# Reading a nanobody interface, replacement by replacement

The target is a bacterial polymerase beta nucleotidyltransferase domain-containing protein: MNQFGISDKSFQLLLDTFIHYTQVEEVILFGSRAKGNYKKGSDIDLAIKGKECSASLALTLQSYINEELPIPYTVDVIDYNSLNHKELKEHIDRVGIKFYKR

The starting binder is a nanobody: QVQLVESGGGLVQPGGSLRLSCVASGFDDDTGTVQIYGWFRQAPGKEREGLSRIVITVVNITSYSDSVKGRFTISRDNAKNTVYLQMNSLKPEDTAVYYCARGKGLGLLESDYAYWGQGTQVTVSS

In silico complex, binder last:
């Protein structure tokens, strides 16, 4: 269990997923797990970045991760560049931790 | 331009220890870049086998083959851009050329690694 409350097994499954989706150039961990105030049931909140990323890709990744992988957490995936919400973008910029970079 | 250089090999008695170093240079890494390094070895007339792997991200994740688990430890010095293999309780069957490799995948197979060093010889003999 790392400092984000994510097991090594789950962390590696997430990394393997992003390694195989070359559109994804960067993944940012945000939310309570990035801030360190998460609870047992807290989501893993991820933002993807990349020139070829899209909201559709984010939904595809979210569905794959939650439905197909043996990960005992709910994982939310959003596309950073598709965000209209200024406060969420500012949160990600302020507290986000680079989870993965290609 | 990218380069992996192994060092620290040599002759050692059974039961002894060695620490191998792998210096990586020329890679365009910054904060958050996932780095995957592995140690492999090849004895004469045998296939190259994966020994250990470290995944370097915001956390470090290590894995070992059954043949070396408990005796070998992979580690990283970020300030020196160097990956180490600490080898304890060495046996004659550990005699091989040891290679450092940088990966594109998370496994211990050769196909998971894109860049290779030239290797360093380890000889375990009385």
């Amino acid at each position: 269990m790392n400092q984000f409350g994510i097991s090594d097994k789950s962390f590696q499954l997430l990394l393997d997923t992003f390694i195989h989706y070359t559109q994804v150039e960067e993944v940012i961990l945000f939310g309570s797990r990035a801030k360190g105030n998460y609870k047992k049931g807290s989501d893993i909140d991820l933002a993807i970045k990349g020139k070829e990323c899209s909201a559709s890709l984010a939904l595809t990744l979210q569905s794959y991760i939650n439905e197909e992988l043996p990960i005992p957490y709910t994982v939310d995936v959003i596309d950073y560049n598709s965000l209209n919400h200024k406060e969420l973008k500012e949160h990600i910029d302020r507290v986000g931790i680079k989870f993965y970079k290609r | 331009q990218v380069q992996l250089v192994e060092s620290g090999g040599g002759l050692v008695q059974p039961g002894g220890s060695l620490r191998l170093s792998c210096v990586a240079s020329g890679f365009d890494d910054d904060t958050g870049t996932v780095q995957i390094y592995g140690w492999f070895r090849q004895a004469p007339g045998k296939e190259r086998e994966g020994l250990s792997r470290i995944v370097i991200t915001v956390v470090n994740i290590t894995s070992y083959s059954d043949s070396v688990k408990g005796r070998f430890t992979i580690s990283r010095d970020n300030a020196k851009n160097t990956v180490y293999l600490q080898m304890n309780s060495l046996k004659p069957e550990d005699t091989a050329v040891y290679y450092c490799a940088r990966g594109k995948g998370l496994g211990l197979l050769e196909s998971d690694y894109a860049y290779w060093g030239q290797g360093t010889q380890v000889t375990v003999s009385s």

The site combines the target's N-terminal loop, a helix face running from Asp8 to Ile19, and a strand from Ile97 to Lys101. The nanobody's CDR1 loop follows the strand, CDR2 gathers around target Phe11, and CDR3 meets the helix farther along. Numbering is sequential along each chain and follows no antibody scheme. All structures and binding effects here are computed rather than measured, and may be mistaken.

## The helix face and the strand

What does Leu106→Val do in CDR3? It gives a poorer predicted binder than its parent, meaning the best design so far. Leu106 rests against target Leu15, Asp16 and Ile19, while the valine design has no reliable pose. Valine is a carbon shorter and may not reach this largely nonpolar patch, so leucine stays.

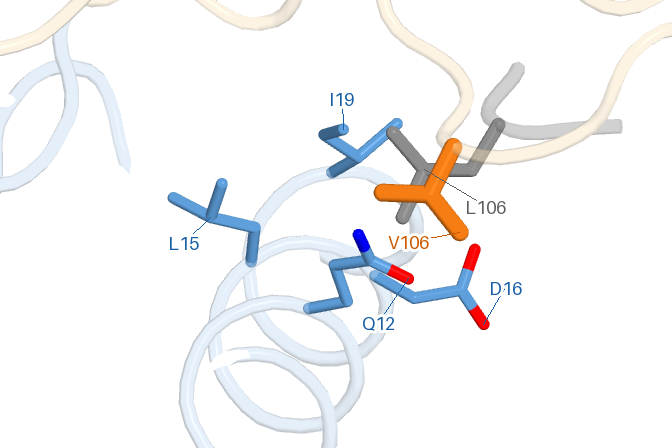
Leu106→Val beside target Gln12, Leu15, Asp16 and Ile19, with the old side chain gray, the new one orange and target residues blue. The close-ups each come from a single predicted structure, whose polar contacts are dashed; a bond that most other predictions lack is treated as absent in the text.

How does Asp30→Gln fare in CDR1? The calculation disfavors it. The parent's Asp30 forms a salt bridge with target Lys101. The new design cannot be placed with confidence, but losing that charge pairing is a plausible cost.

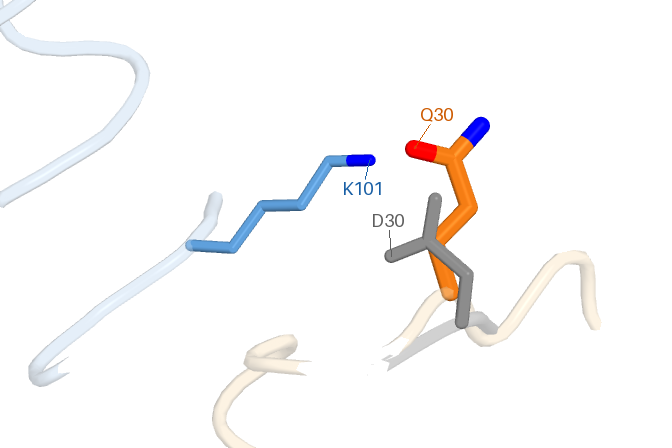
Asp30→Gln laid onto the parent's pose, near target Lys101.

What happens with Ile61→Arg in CDR2? The replacement is predicted to be harmful. Ile61 lies against target Asp8, Phe11 and Gln12. Arginine could in principle pair with Asp8, yet no dependable pose emerges, and a long, charged side chain may sit badly beside the aromatic ring.

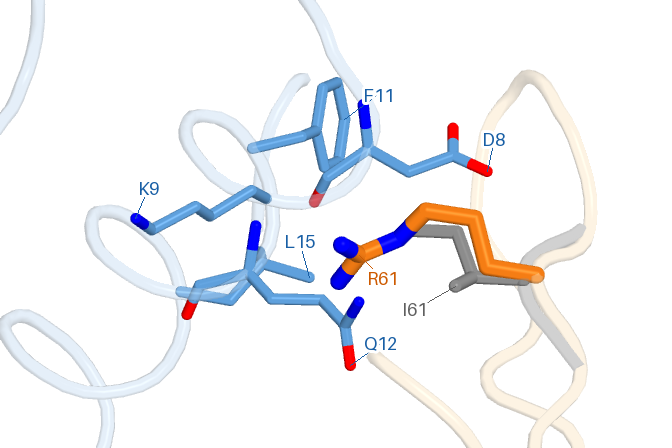
Ile61→Arg on the parent's pose, with target Asp8, Lys9, Phe11 and Gln12.

And Val34→Glu, back in CDR1? It is computed to be unfavorable. Val34 touches target Tyr100 and shares a backbone hydrogen bond with Lys101. The glutamate design's placement is uncertain; partly burying a charge there is probably costly.

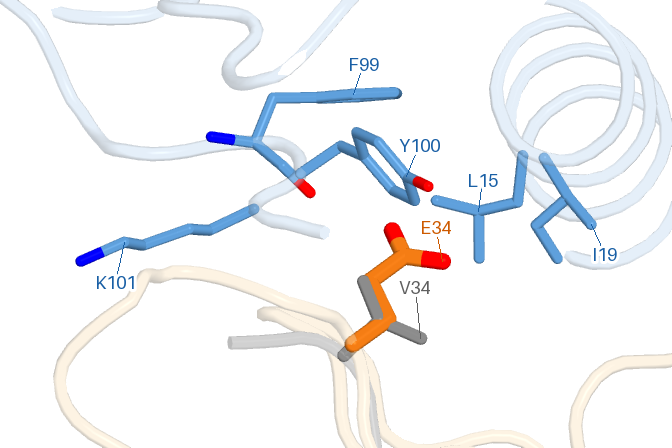
Val34→Glu on the parent's pose, with target Phe99, Tyr100 and Lys101.

How does Ile61→Asn compare with the parent? This design is a poorer predicted binder, and its pose is unresolved. Asparagine is near isoleucine in size but polar, which suggests that the contact around target Phe11 needs a hydrocarbon surface.

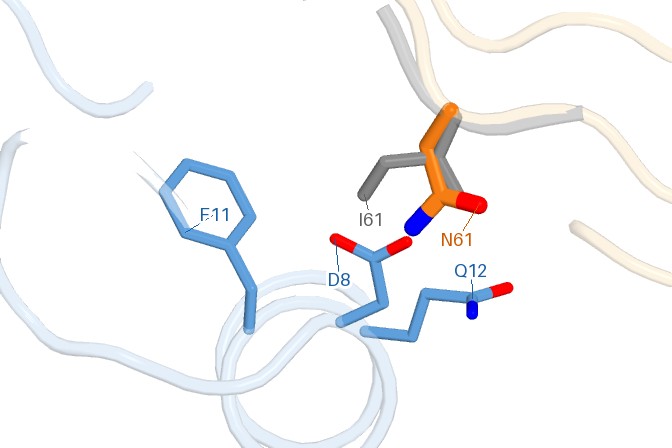
Ile61→Asn on the parent's pose, with target Asp8, Phe11 and Gln12.

What follows from Val34→Gln? It is disfavored by the calculation, with no trustworthy pose. Since neutral glutamine loses as glutamate does, charge cannot be the whole explanation. A compact, nonpolar side chain seems better suited to target Tyr100.

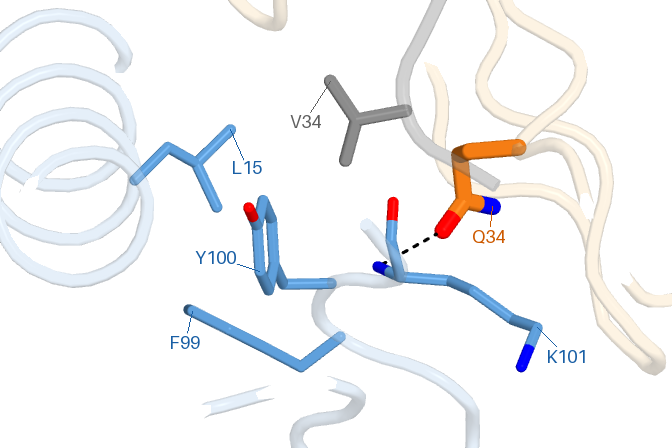
Val34→Gln near target Leu15, Phe99, Tyr100 and Lys101.

What about Ile61→Leu? The design is a far better predicted binder and becomes the parent. Leucine keeps the contacts with target Asp8 and Gln12, although the one with Phe11 drops out of this model. Moving the side chain's branch outward may ease its fit against the helix, but the contacts alone do not explain so large a gain.

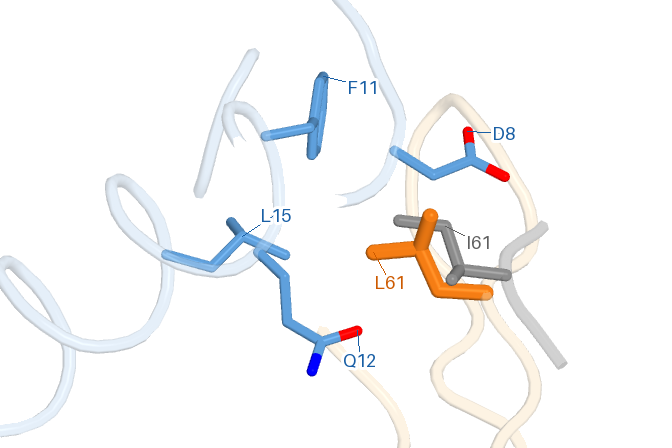
Ile61→Leu beside target Asp8, Phe11, Gln12 and Leu15.

## Along CDR1 and CDR2

What is the effect of Thr31→Asp in CDR1? It is predicted to be very harmful. Thr31 makes a backbone hydrogen bond to target Lys98, and the aspartate design yields no clear pose. An acid near target lysines looks reasonable, so the cause is not evident.

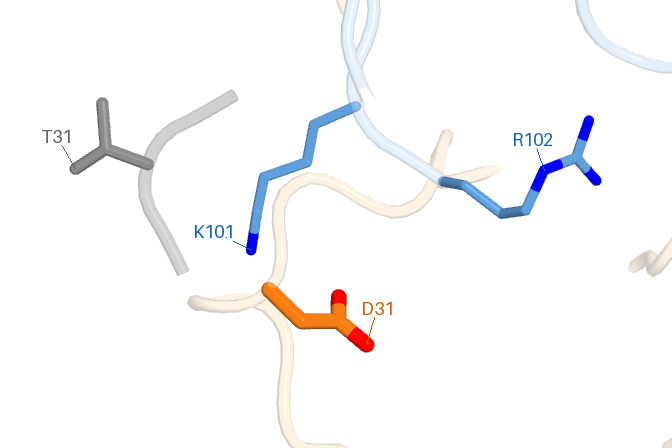
Thr31→Asp on the parent's pose, with target Lys101 and Arg102.

How does the calculation treat Asn60→Ile in CDR2? It favors the replacement, which joins Leu61 in the parent. Neither residue holds a steady contact with the target, so the interface offers no direct explanation. An effect on the loop's own shape is possible.

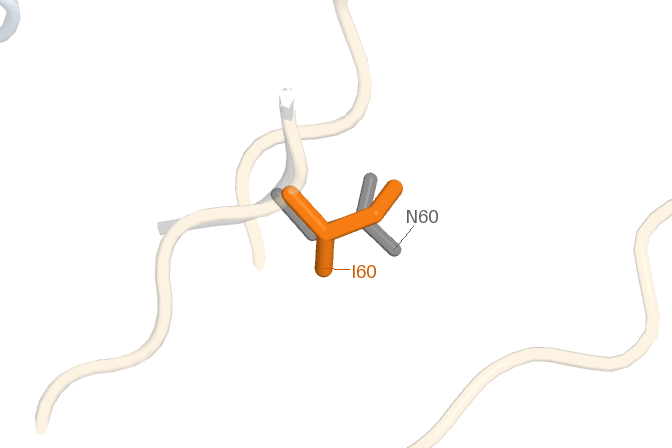
Asn60→Ile, with no target residue close enough to be drawn.

What if Asp30→Ala, Gly32→Leu and Val58→Leu are made together? The combination is computed to be highly unfavorable. In the parent, Asp30 pairs with the charge of target Lys101, Gly32 bonds to its backbone, and Val58 nestles against target Phe4 and Phe11. The new design has no reliable pose, and the loss cannot be assigned to any one replacement.

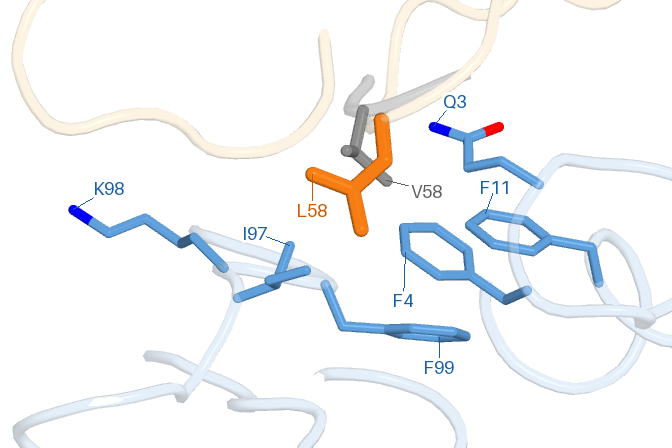
Val58→Leu on the parent's pose, with target Phe4, Phe11 and Ile97.

Where does Gly32→Gln lead? It leads to a much poorer predicted binder. Glycine's backbone hydrogen bond with target Lys101 gives way to a glancing contact, and that lysine also loses its salt bridge to binder Asp30 and its backbone bond to Val34. Binder Thr33 gains contacts with target Lys98 and Lys101, including a hydrogen bond, apparently without making up the loss. Glycine may allow a loop shape that glutamine resists.

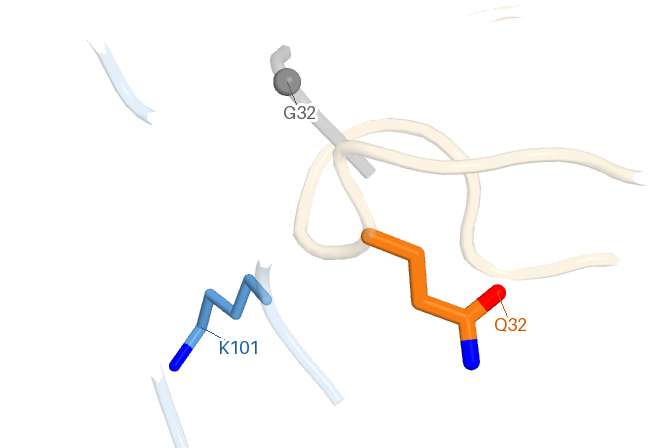
Gly32→Gln near target Lys101, with the parent laid onto the new pose.

## CDR2 around target Phe11

What does Val55→Trp bring? The calculation strongly disfavors it. Val55 only grazes target Leu15, so a larger residue might seem able to add contact. The tryptophan design cannot be placed reliably, however, perhaps because its rings crowd the helix or the nanobody itself.

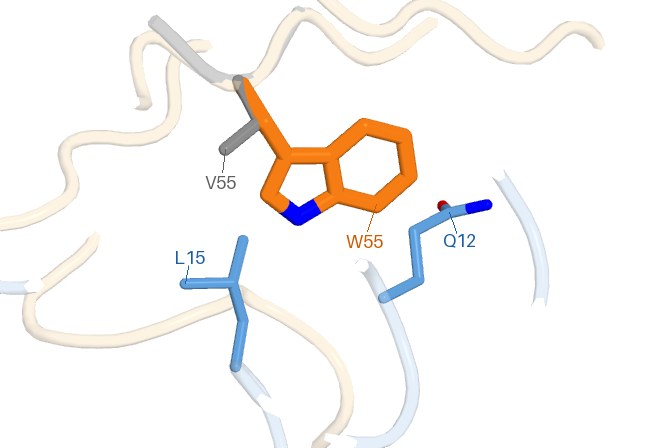
Val55→Trp on the parent's pose, with target Gln12 and Leu15.

How does Thr57→Arg turn out? It is predicted to do considerable harm. Thr57 both touches target Phe11 and hydrogen bonds to the backbone of Phe99, linking helix and strand. The arginine design's pose is uncertain, and so long a side chain probably cannot do both jobs in that space.

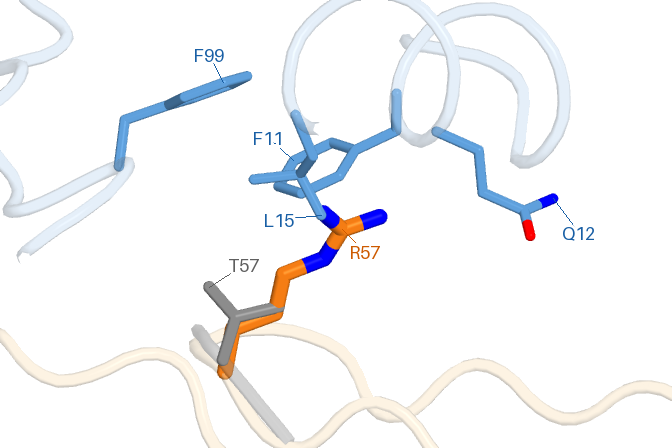
Thr57→Arg on the parent's pose, with target Phe11, Gln12, Leu15 and Phe99.

What comes of Val59→Thr, which trades a methyl for a hydroxyl? The design is a far poorer predicted binder. Threonine still meets target Phe11 but loses valine's contact with Asn2, while binder Val58 gains a backbone hydrogen bond to target Gln3. With shape nearly unchanged, the likely cost is polarity beside the ring.

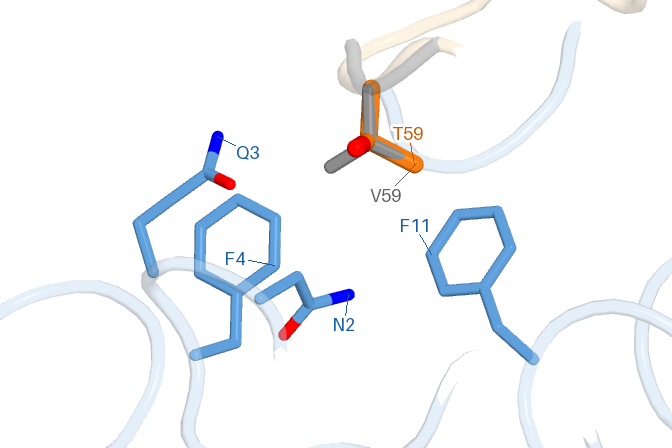
Val59→Thr among target Asn2, Gln3, Phe4 and Phe11.

And the neighboring Val58→Thr? It is computed to be very unfavorable. Val58 sits against target Phe4 and Phe11, and no convincing pose is found with threonine. A hydroxyl beside these rings would presumably shed water without finding a good partner.

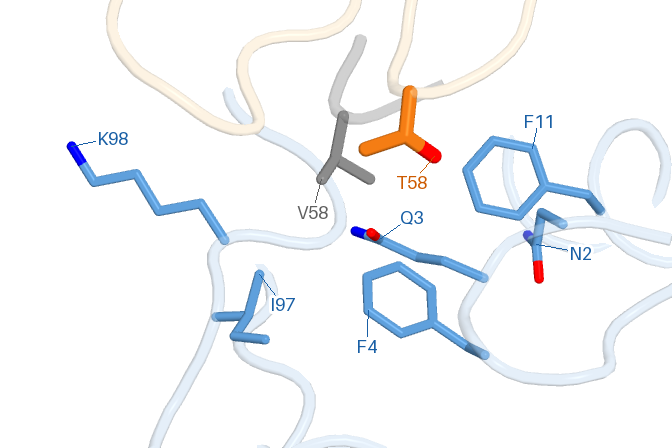
Val58→Thr among target Gln3, Phe4, Phe11 and Ile97.

## The strand's end and CDR3

What happens when Thr31→Asp and Thr33→Ser in CDR1 accompany Ala114→Asp in CDR3? The design is a better predicted binder, and all three are kept. In the parent, Thr31 only brushes target Lys98 and Lys101, and Thr33 brushes Lys101. Now Asp31 makes a backbone hydrogen bond to Lys98 and lies against Lys101, while Ser33 bonds to the backbone of target Arg102. Binder position 114 has no steady target contact before or after.

In exchange, binder Asp30 loses its salt bridge and Gly32 its backbone bond with target Lys101, and binder Thr57 loses its contact with target Phe11. Thr31→Asp alone is strongly disfavored in an earlier parent, so its effect may depend on its surroundings, but no single replacement can take the credit.

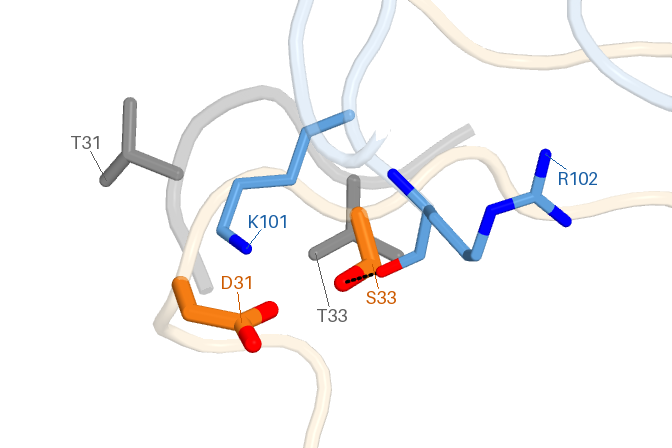
Thr31→Asp and Thr33→Ser beside target Lys101 and Arg102.

## The whole interface

The best design overall, a far better predicted binder than the start, carries Thr31→Asp, Thr33→Ser, Asn60→Ile, Ile61→Leu and Ala114→Asp: QVQLVESGGGLVQPGGSLRLSCVASGFDDDDGSVQIYGWFRQAPGKEREGLSRIVITVVILTSYSDSVKGRFTISRDNAKNTVYLQMNSLKPEDTAVYYCARGKGLGLLESDYDYWGQGTQVTVSS

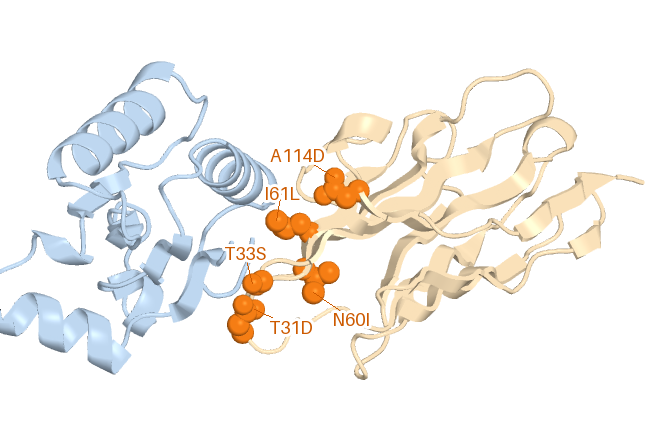
The final complex, with the target pale blue, the binder pale orange and side chains that differ from the start as orange spheres.

Against the target's helix and N-terminal loop, the predictions favor nonpolar side chains of the right shape. Binder Val58 and Val59 cover target Phe11, and binder Leu61 meets Asp8, Phe11 and Gln12 in the final model. Binder Leu106 spans the helix from Gln12 to Ile19. Hydrogen bonds come from binder Thr57 to the backbone of target Phe99, and from binder Arg53, which is never varied, to target Gln12.

Along the strand, the predictions favor small binder residues and backbone hydrogen bonds: Val34 against target Tyr100 and Lys101, glycine at 32, and Asp31 with Ser33, supported only as a set with Asp114. Ile60 is favored without any steady contact. The calculations advise against polar or charged replacements at binder positions 34, 58, 59 and 61, added bulk at 32, 55 and 57, and shortening Leu106. They also disfavor neutralizing Asp30 while it holds its salt bridge.